# Substitutions in a minibinder against an Aeromonas STAS/SEC14 domain-containing protein

Target, the Aeromonas STAS/SEC14 domain-containing protein: MSFDKKHGEFIFNVQEHLVTCELIGPFNEEGMLAWIAQIKTVVNSLDGKRFCALVDHRQHQGVVLSALPHLQDIYGWLAQKNLVAIASLYSAKVLHHIALSCLSLTHPGHIQAFNDPQEAIAWLDAQYQAQ

Starting binder: NEEEEEEKLEEKVVEVVKEAIEMAKLLPKKKRFYFLNYLANIFRMFKGSLRELYEELKKRVEEVKKDPSKIEDLYEFLKEKAEELSQ

A model of the two together, with the target as the first chain:
Amino acid sequence: MSFDKKHGEFIFNVQEHLVTCELIGPFNEEGMLAWIAQIKTVVNSLDGKRFCALVDHRQHQGVVLSALPHLQDIYGWLAQKNLVAIASLYSAKVLHHIALSCLSLTHPGHIQAFNDPQEAIAWLDAQYQAQ
Amino acid sequence: NEEEEEEKLEEKVVEVVKEAIEMAKLLPKKKRFYFLNYLANIFRMFKGSLRELYEELKKRVEEVKKDPSKIEDLYEFLKEKAEELSQ
């Protein structure tokens, strides 16, 4: 039996200190767990070096509610790493406000939401250089 | 006119969402995380009438303003709506 279902798609890219992730479509629990596993693989491959994250949510269509505990857990895991700053891309202003409030609960410090990729990258570079 | 009213609707949606976010502070921190994620999922997945969504949300926000214990009703509304849209 082929168990094809919506998993959610993600594309990672690492260039120097910048980890970029694009999220596409709706994520079920299996898709969330796959994304989390890739986060851990990528971050661990940095060997404790400082990094920035750019997470592109512009094509992200949400997460099945059973996956929310996993999301909460990975935020806690990342808090123990050398993550300098997180920039999140959203296409809607209402989502900017929700995202900033949610991220502030789980990740203090250098977190910002943007709708323009170039502004996000520039902000991340500034955070990285400022230490 | 209708065009001007639609633009104002989008501004009203942002404002009522900000009010709901502030009201989430009435909940324990654990529930606040879920509240905010239900809200985000709703706006990511919703494809129906924005006016109807606004009216449903505004009604419940106003109920919480009058009676803060109604925050639990708002929480359950958001959870049920997010569950419906996720299925």

Nothing here was measured: every structure and every effect on binding is a computed prediction.

## 1. Positions 34 and 44

When Y to G at position 34 and R to T at position 44 enter the parent (the best binder so far), predicted binding declines sharply. Y34 lay against the target's L68, and R44 against its H60, Q61 and L95. The variant cannot be placed reliably, and either substitution could be responsible. Both are dropped.

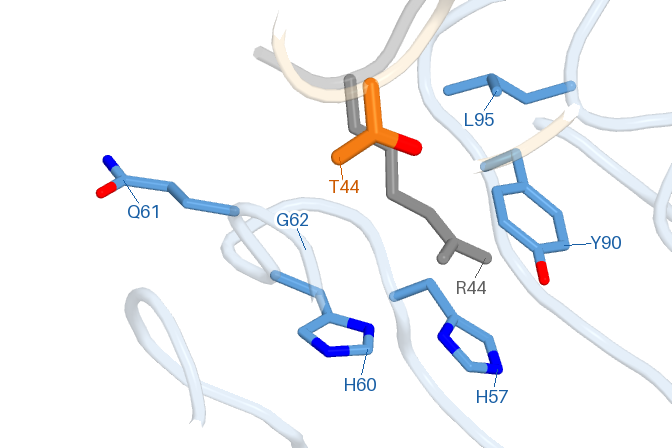
R to T at position 44 near target H60, Q61 and L95, with the old side chain gray, the new one orange and target residues blue. Each close-up shows one of several predicted models, with close polar atoms joined by dashes; the description keeps to bonds found in a majority of the models.

## 2. Position 37

N to Q at position 37 makes no appreciable difference to predicted binding. The longer amide keeps the target's L68 and also reaches L71 and C102, but a polar group may gain little from such nonpolar neighbors. The parent keeps N37.

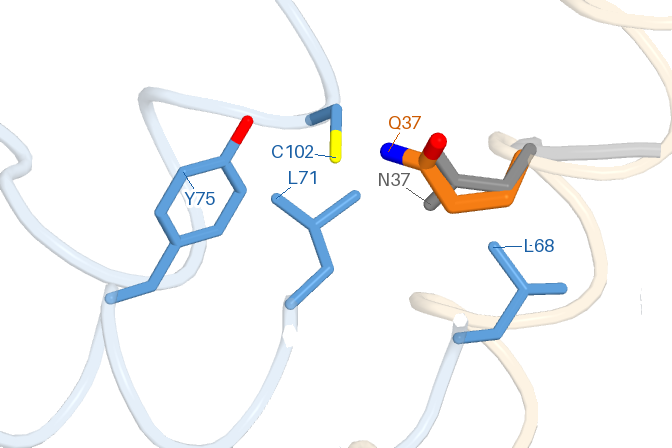
N to Q at position 37, with target L68, L71 and C102.

## 3. Position 33

By prediction, F to N at position 33 greatly lowers affinity. The phenyl ring sat among the target's L68, L71, Q72, Y75, C102 and T106; with asparagine, no dependable binding arrangement emerges. A small polar group probably cannot replace the ring in this largely hydrophobic pocket, so F33 stays.

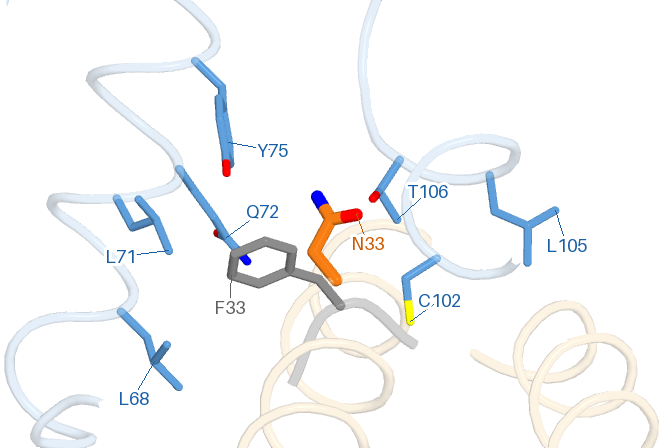
F to N at position 33, with target L68, L71, Q72, Y75 and C102.

## 4. Positions 33 and 39

If we introduce F to S at position 33 with L to I at position 39, we see much looser predicted binding. The binder's placement is again uncertain. Losing the ring is a plausible cause, given step 3, but L39, which touched the target's I98, changes too. Neither substitution is kept.

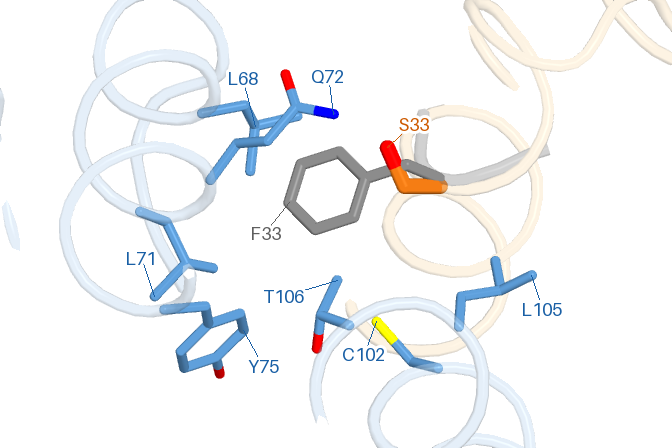
F to S at position 33, overlaid on the earlier design's pose, with target L68, L71, Y75 and C102.

## 5. Position 21

For I to V at position 21, the computed verdict is weaker binding. Isoleucine on the binder's first helix spans the target's H97 and I98, whereas valine, one carbon smaller, reaches only I98. The binder's K29 also loses target L105. The extra reach seems useful, and I21 remains.

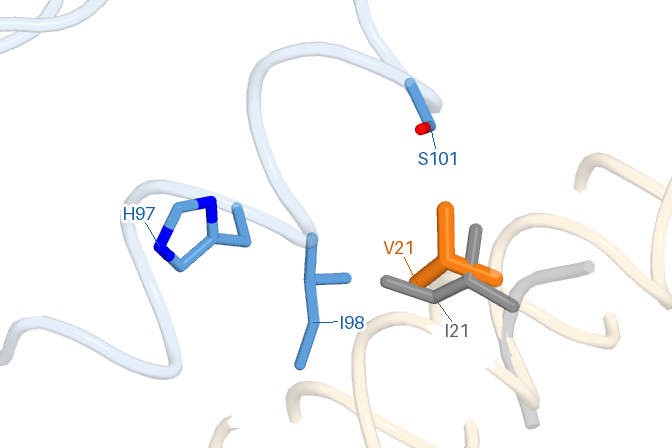
I to V at position 21, with target H97 and I98.

## 6. Position 36

The variant with L to Y at position 36 is predicted to bind more tightly than the parent. Tyrosine meets the same target residues as leucine, S101, C102 and L105, while the binder's F33 loses T106. No new partner explains the gain, though a broad ring may cover this helical surface better. This variant becomes the parent.

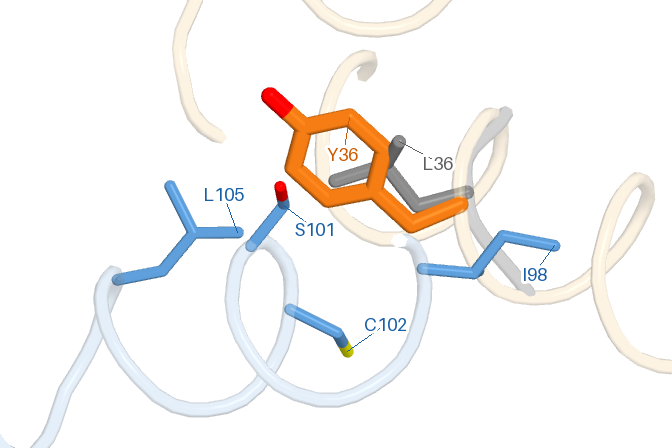
L to Y at position 36, with target S101, C102 and L105.

## 7. Position 39

When L to I at position 39 is introduced alone, modelled binding declines. Both isomers touch the target's I98, so the contacts offer no explanation. Isoleucine branches closer to the backbone, which may suit the binder's second helix less well. L39 is retained.

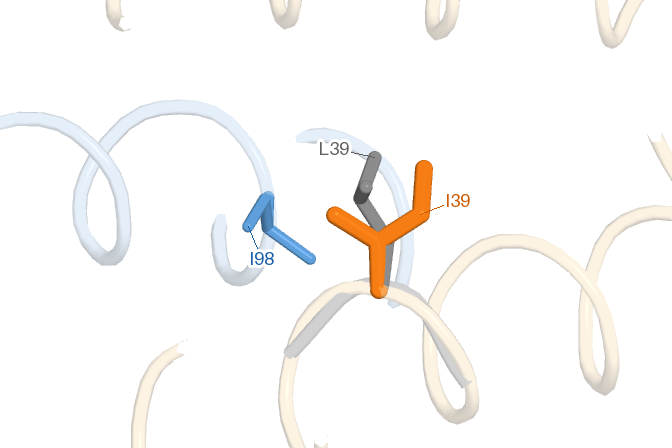
L to I at position 39, with target I98.

## 8. Position 43

F to S at position 43 makes the binder a poorer predicted partner for the target. Phenylalanine rests against the target's V94, while serine only grazes V94, L95 and I98. This greasy patch probably needs a substantial nonpolar cover, and the parent keeps F43.

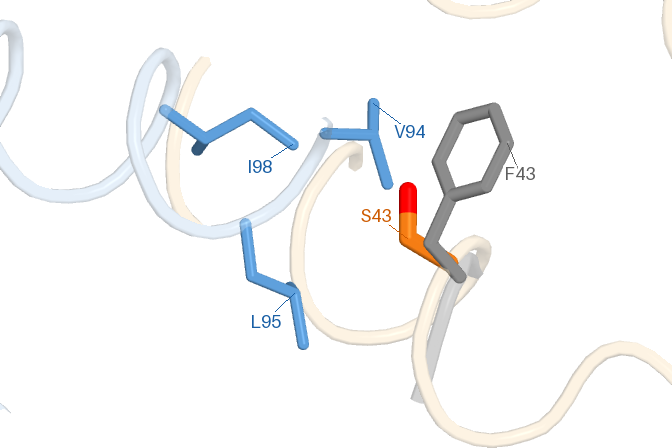
F to S at position 43, with target V94, L95 and I98.

## 9. Position 40

According to the model, A to L at position 40 boosts affinity. Alanine scarcely reaches the target's L95 and I98; leucine settles against I98 and A99. It appears to fill a hydrophobic space that a methyl group left open. L40 joins Y36 in the parent.

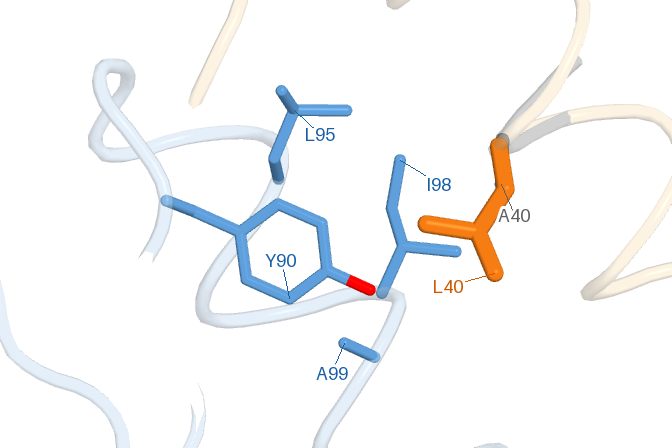
A to L at position 40, with target L95, I98 and A99.

## 10. Position 18

If we make K to H at position 18, predicted binding becomes far looser. Lysine lies along the target's H97, whereas the shorter, stiffer histidine holds no lasting contact. The binder's V14 also loses target K93, although its M45 gains G62. The first helix may sit less well, but these small shifts hardly explain so large a drop. K18 stays.

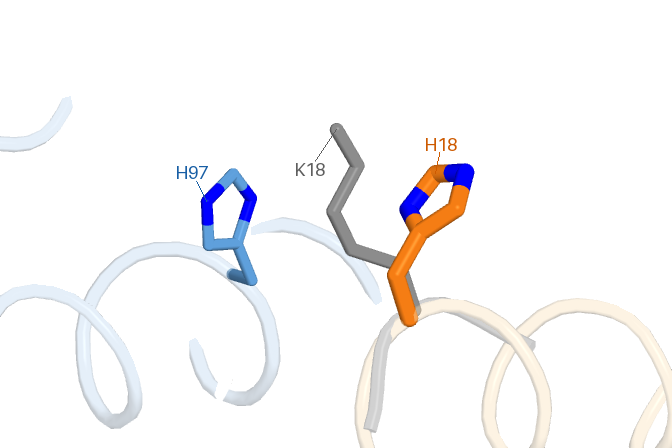
K to H at position 18, with target H97.

## 11. Position 29

With K to W at position 29, the modelled verdict is worse binding. Tryptophan preserves lysine's contact with the target's L105 and the hydrogen bond to that residue's backbone, and adds Q72 and T106. The contacts do not explain the decline, a reminder that touching more residues need not help. The substitution is discarded.

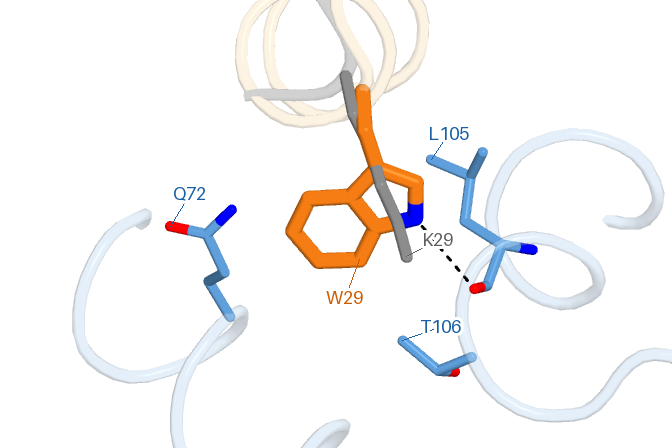
K to W at position 29, with target Q72, L105 and T106.

## 12. Positions 33 and 44

The variant with F to Q at position 33 and R to I at position 44 is expected to bind far less tightly than the parent. Q33 hydrogen-bonds to the target's Q72 and touches L105, but abandons L68, L71, Y75 and C102. I44 keeps target L95 and gains Q61, but loses arginine's hydrogen bond and packing with H60. The blame cannot be divided, and both are dropped.

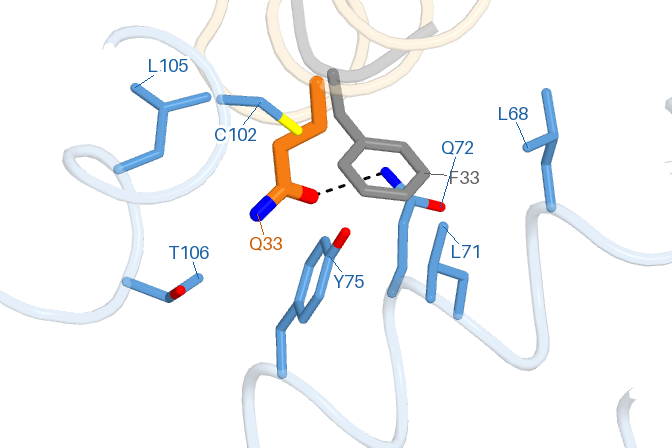
F to Q at position 33, with target L68, L71, Q72, Y75, C102 and L105.

## 13. Positions 44 and 86

When R to L at position 44 and S to W at position 86 are introduced together, predicted binding improves. L44 gives up the hydrogen bond to the target's H60 but nestles among H60, Q61, G62, Y90 and L95. Nearby, the binder's L40 gains target Y90 and its F43 gains L95.

On the binder's fourth helix, S86 only brushed the target's V63 and L65. W86 spreads across target K6, P26, F27, N28, V63 and V64, and its backbone hydrogen-bonds to K6. Both sites plausibly bury more nonpolar surface, but neither can be credited alone. The pair enters the parent.

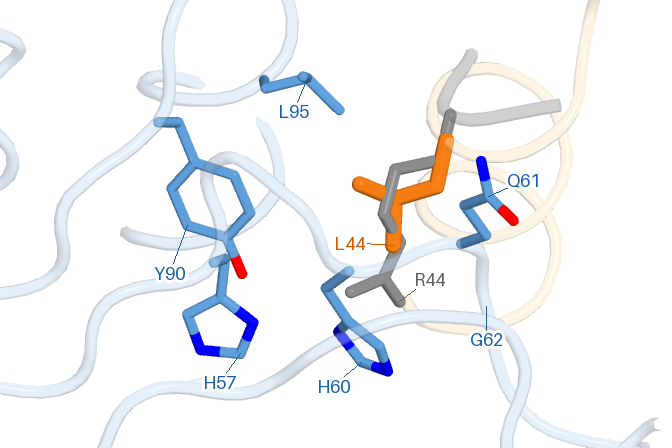
R to L at position 44, with target H60, Q61, G62, Y90 and L95.

## 14. Positions 33 and 79

F to H at position 33 with K to I at position 79 makes predicted binding much worse. Of phenylalanine's target partners, histidine keeps only Q72, now with a hydrogen bond, and the binder's K29 loses target L105. Position 79 just skims the target's L65 either way, so the polar ring at 33 is the likelier culprit, though it is not tested alone. The parent is unchanged.

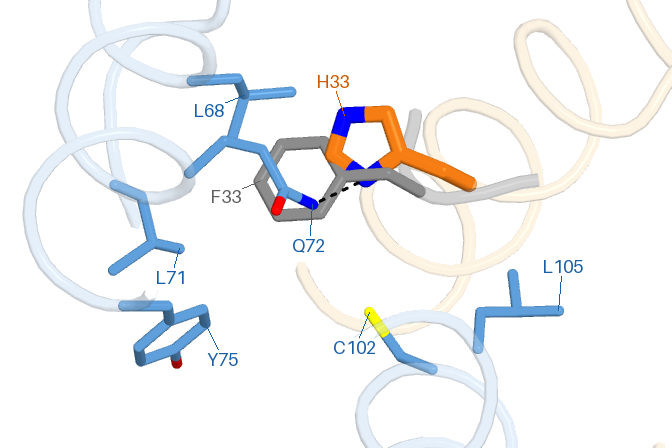
F to H at position 33, with target L68, L71, Q72, Y75 and C102.

## 15. Position 33

In the model, F to R at position 33 lowers affinity, though less severely than asparagine did in an earlier parent. Arginine touches the target's Q72 and L105 but leaves L68, L71, Y75 and C102. Its long stem may offer some packing, while its charged tip probably suits the pocket poorly. F33 is retained.

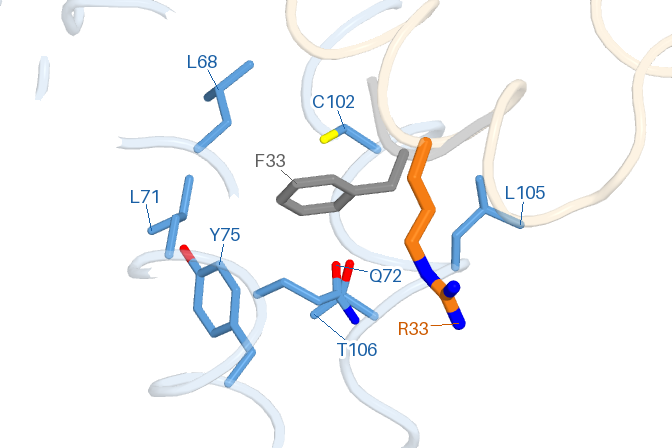
F to R at position 33, with target L68, L71, Q72, Y75, C102 and L105.

## 16. Positions 44 and 45

If we introduce L to Y at position 44 and M to R at position 45, we see looser computed binding. Y44 keeps leucine's partners and hydrogen-bonds to the target's H57 and H60. R45 bonds to the backbone of target Q61, which methionine hardly touched. However, the binder's L40 loses Y90, its F43 loses L95, and its W86 loses the bond to K6. The new polar contacts may come at the expense of the surrounding fit. Neither substitution is kept.

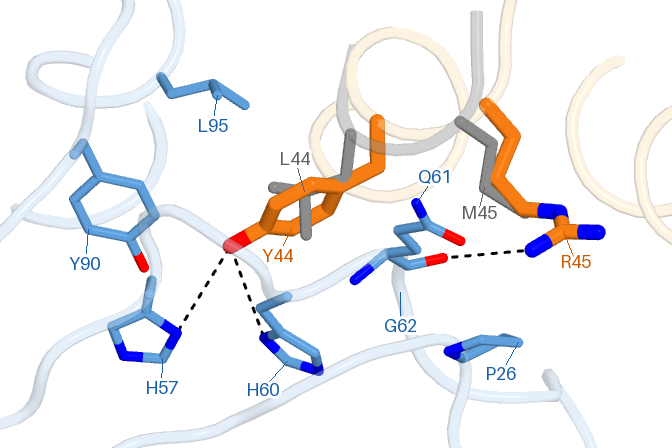
L to Y at position 44 and M to R at position 45, with target H57, H60, Q61, Y90 and L95.

## The resulting design

The best design comes from step 13 and carries Y36, L40, L44 and W86. It is predicted to bind far better than the starting binder, with a confidently modelled interface.

Final binder: NEEEEEEKLEEKVVEVVKEAIEMAKLLPKKKRFYFYNYLLNIFLMFKGSLRELYEELKKRVEEVKKDPSKIEDLYEFLKEKAEELWQ

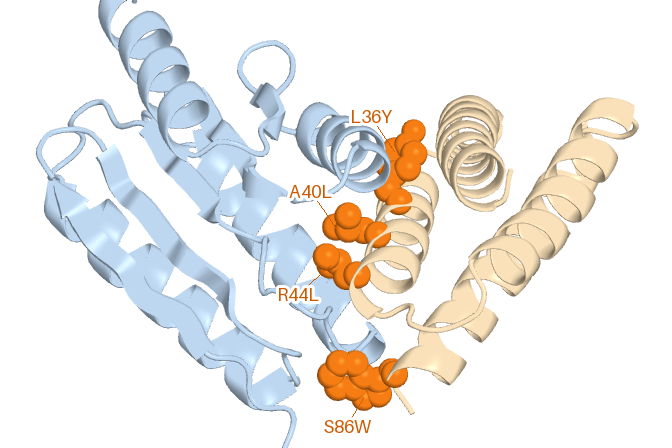
The whole final complex, with the target pale blue, the binder pale orange and side chains that differ from the start as orange spheres.

## What this target wants

The predictions favor well-fitted hydrophobic side chains along the binder's second helix. Phenylalanine at 33 suits the target's pocket of L68, L71, Y75 and C102, and tyrosine at 36 covers S101, C102 and L105. Leucines at 39 and 40 and phenylalanine at 43 together engage the target's Y90, V94, L95, I98 and A99. Leucine at 44 and tryptophan at 86 are favored as a pair, reaching the target's loops.

The predictions also favor keeping the binder's K18 and I21 beside target H97, and its K29 beside L105. The binder's N41 hydrogen-bonds to the backbone of target V63, but its importance is untested.

They disfavor polar or charged residues at 33, the smaller side chains tried at 21 and 43, isoleucine at 39, histidine at 18 and tryptophan at 29. Extra contacts or hydrogen bonds are no guarantee of better predicted binding, especially when hydrophobic packing is lost along the way.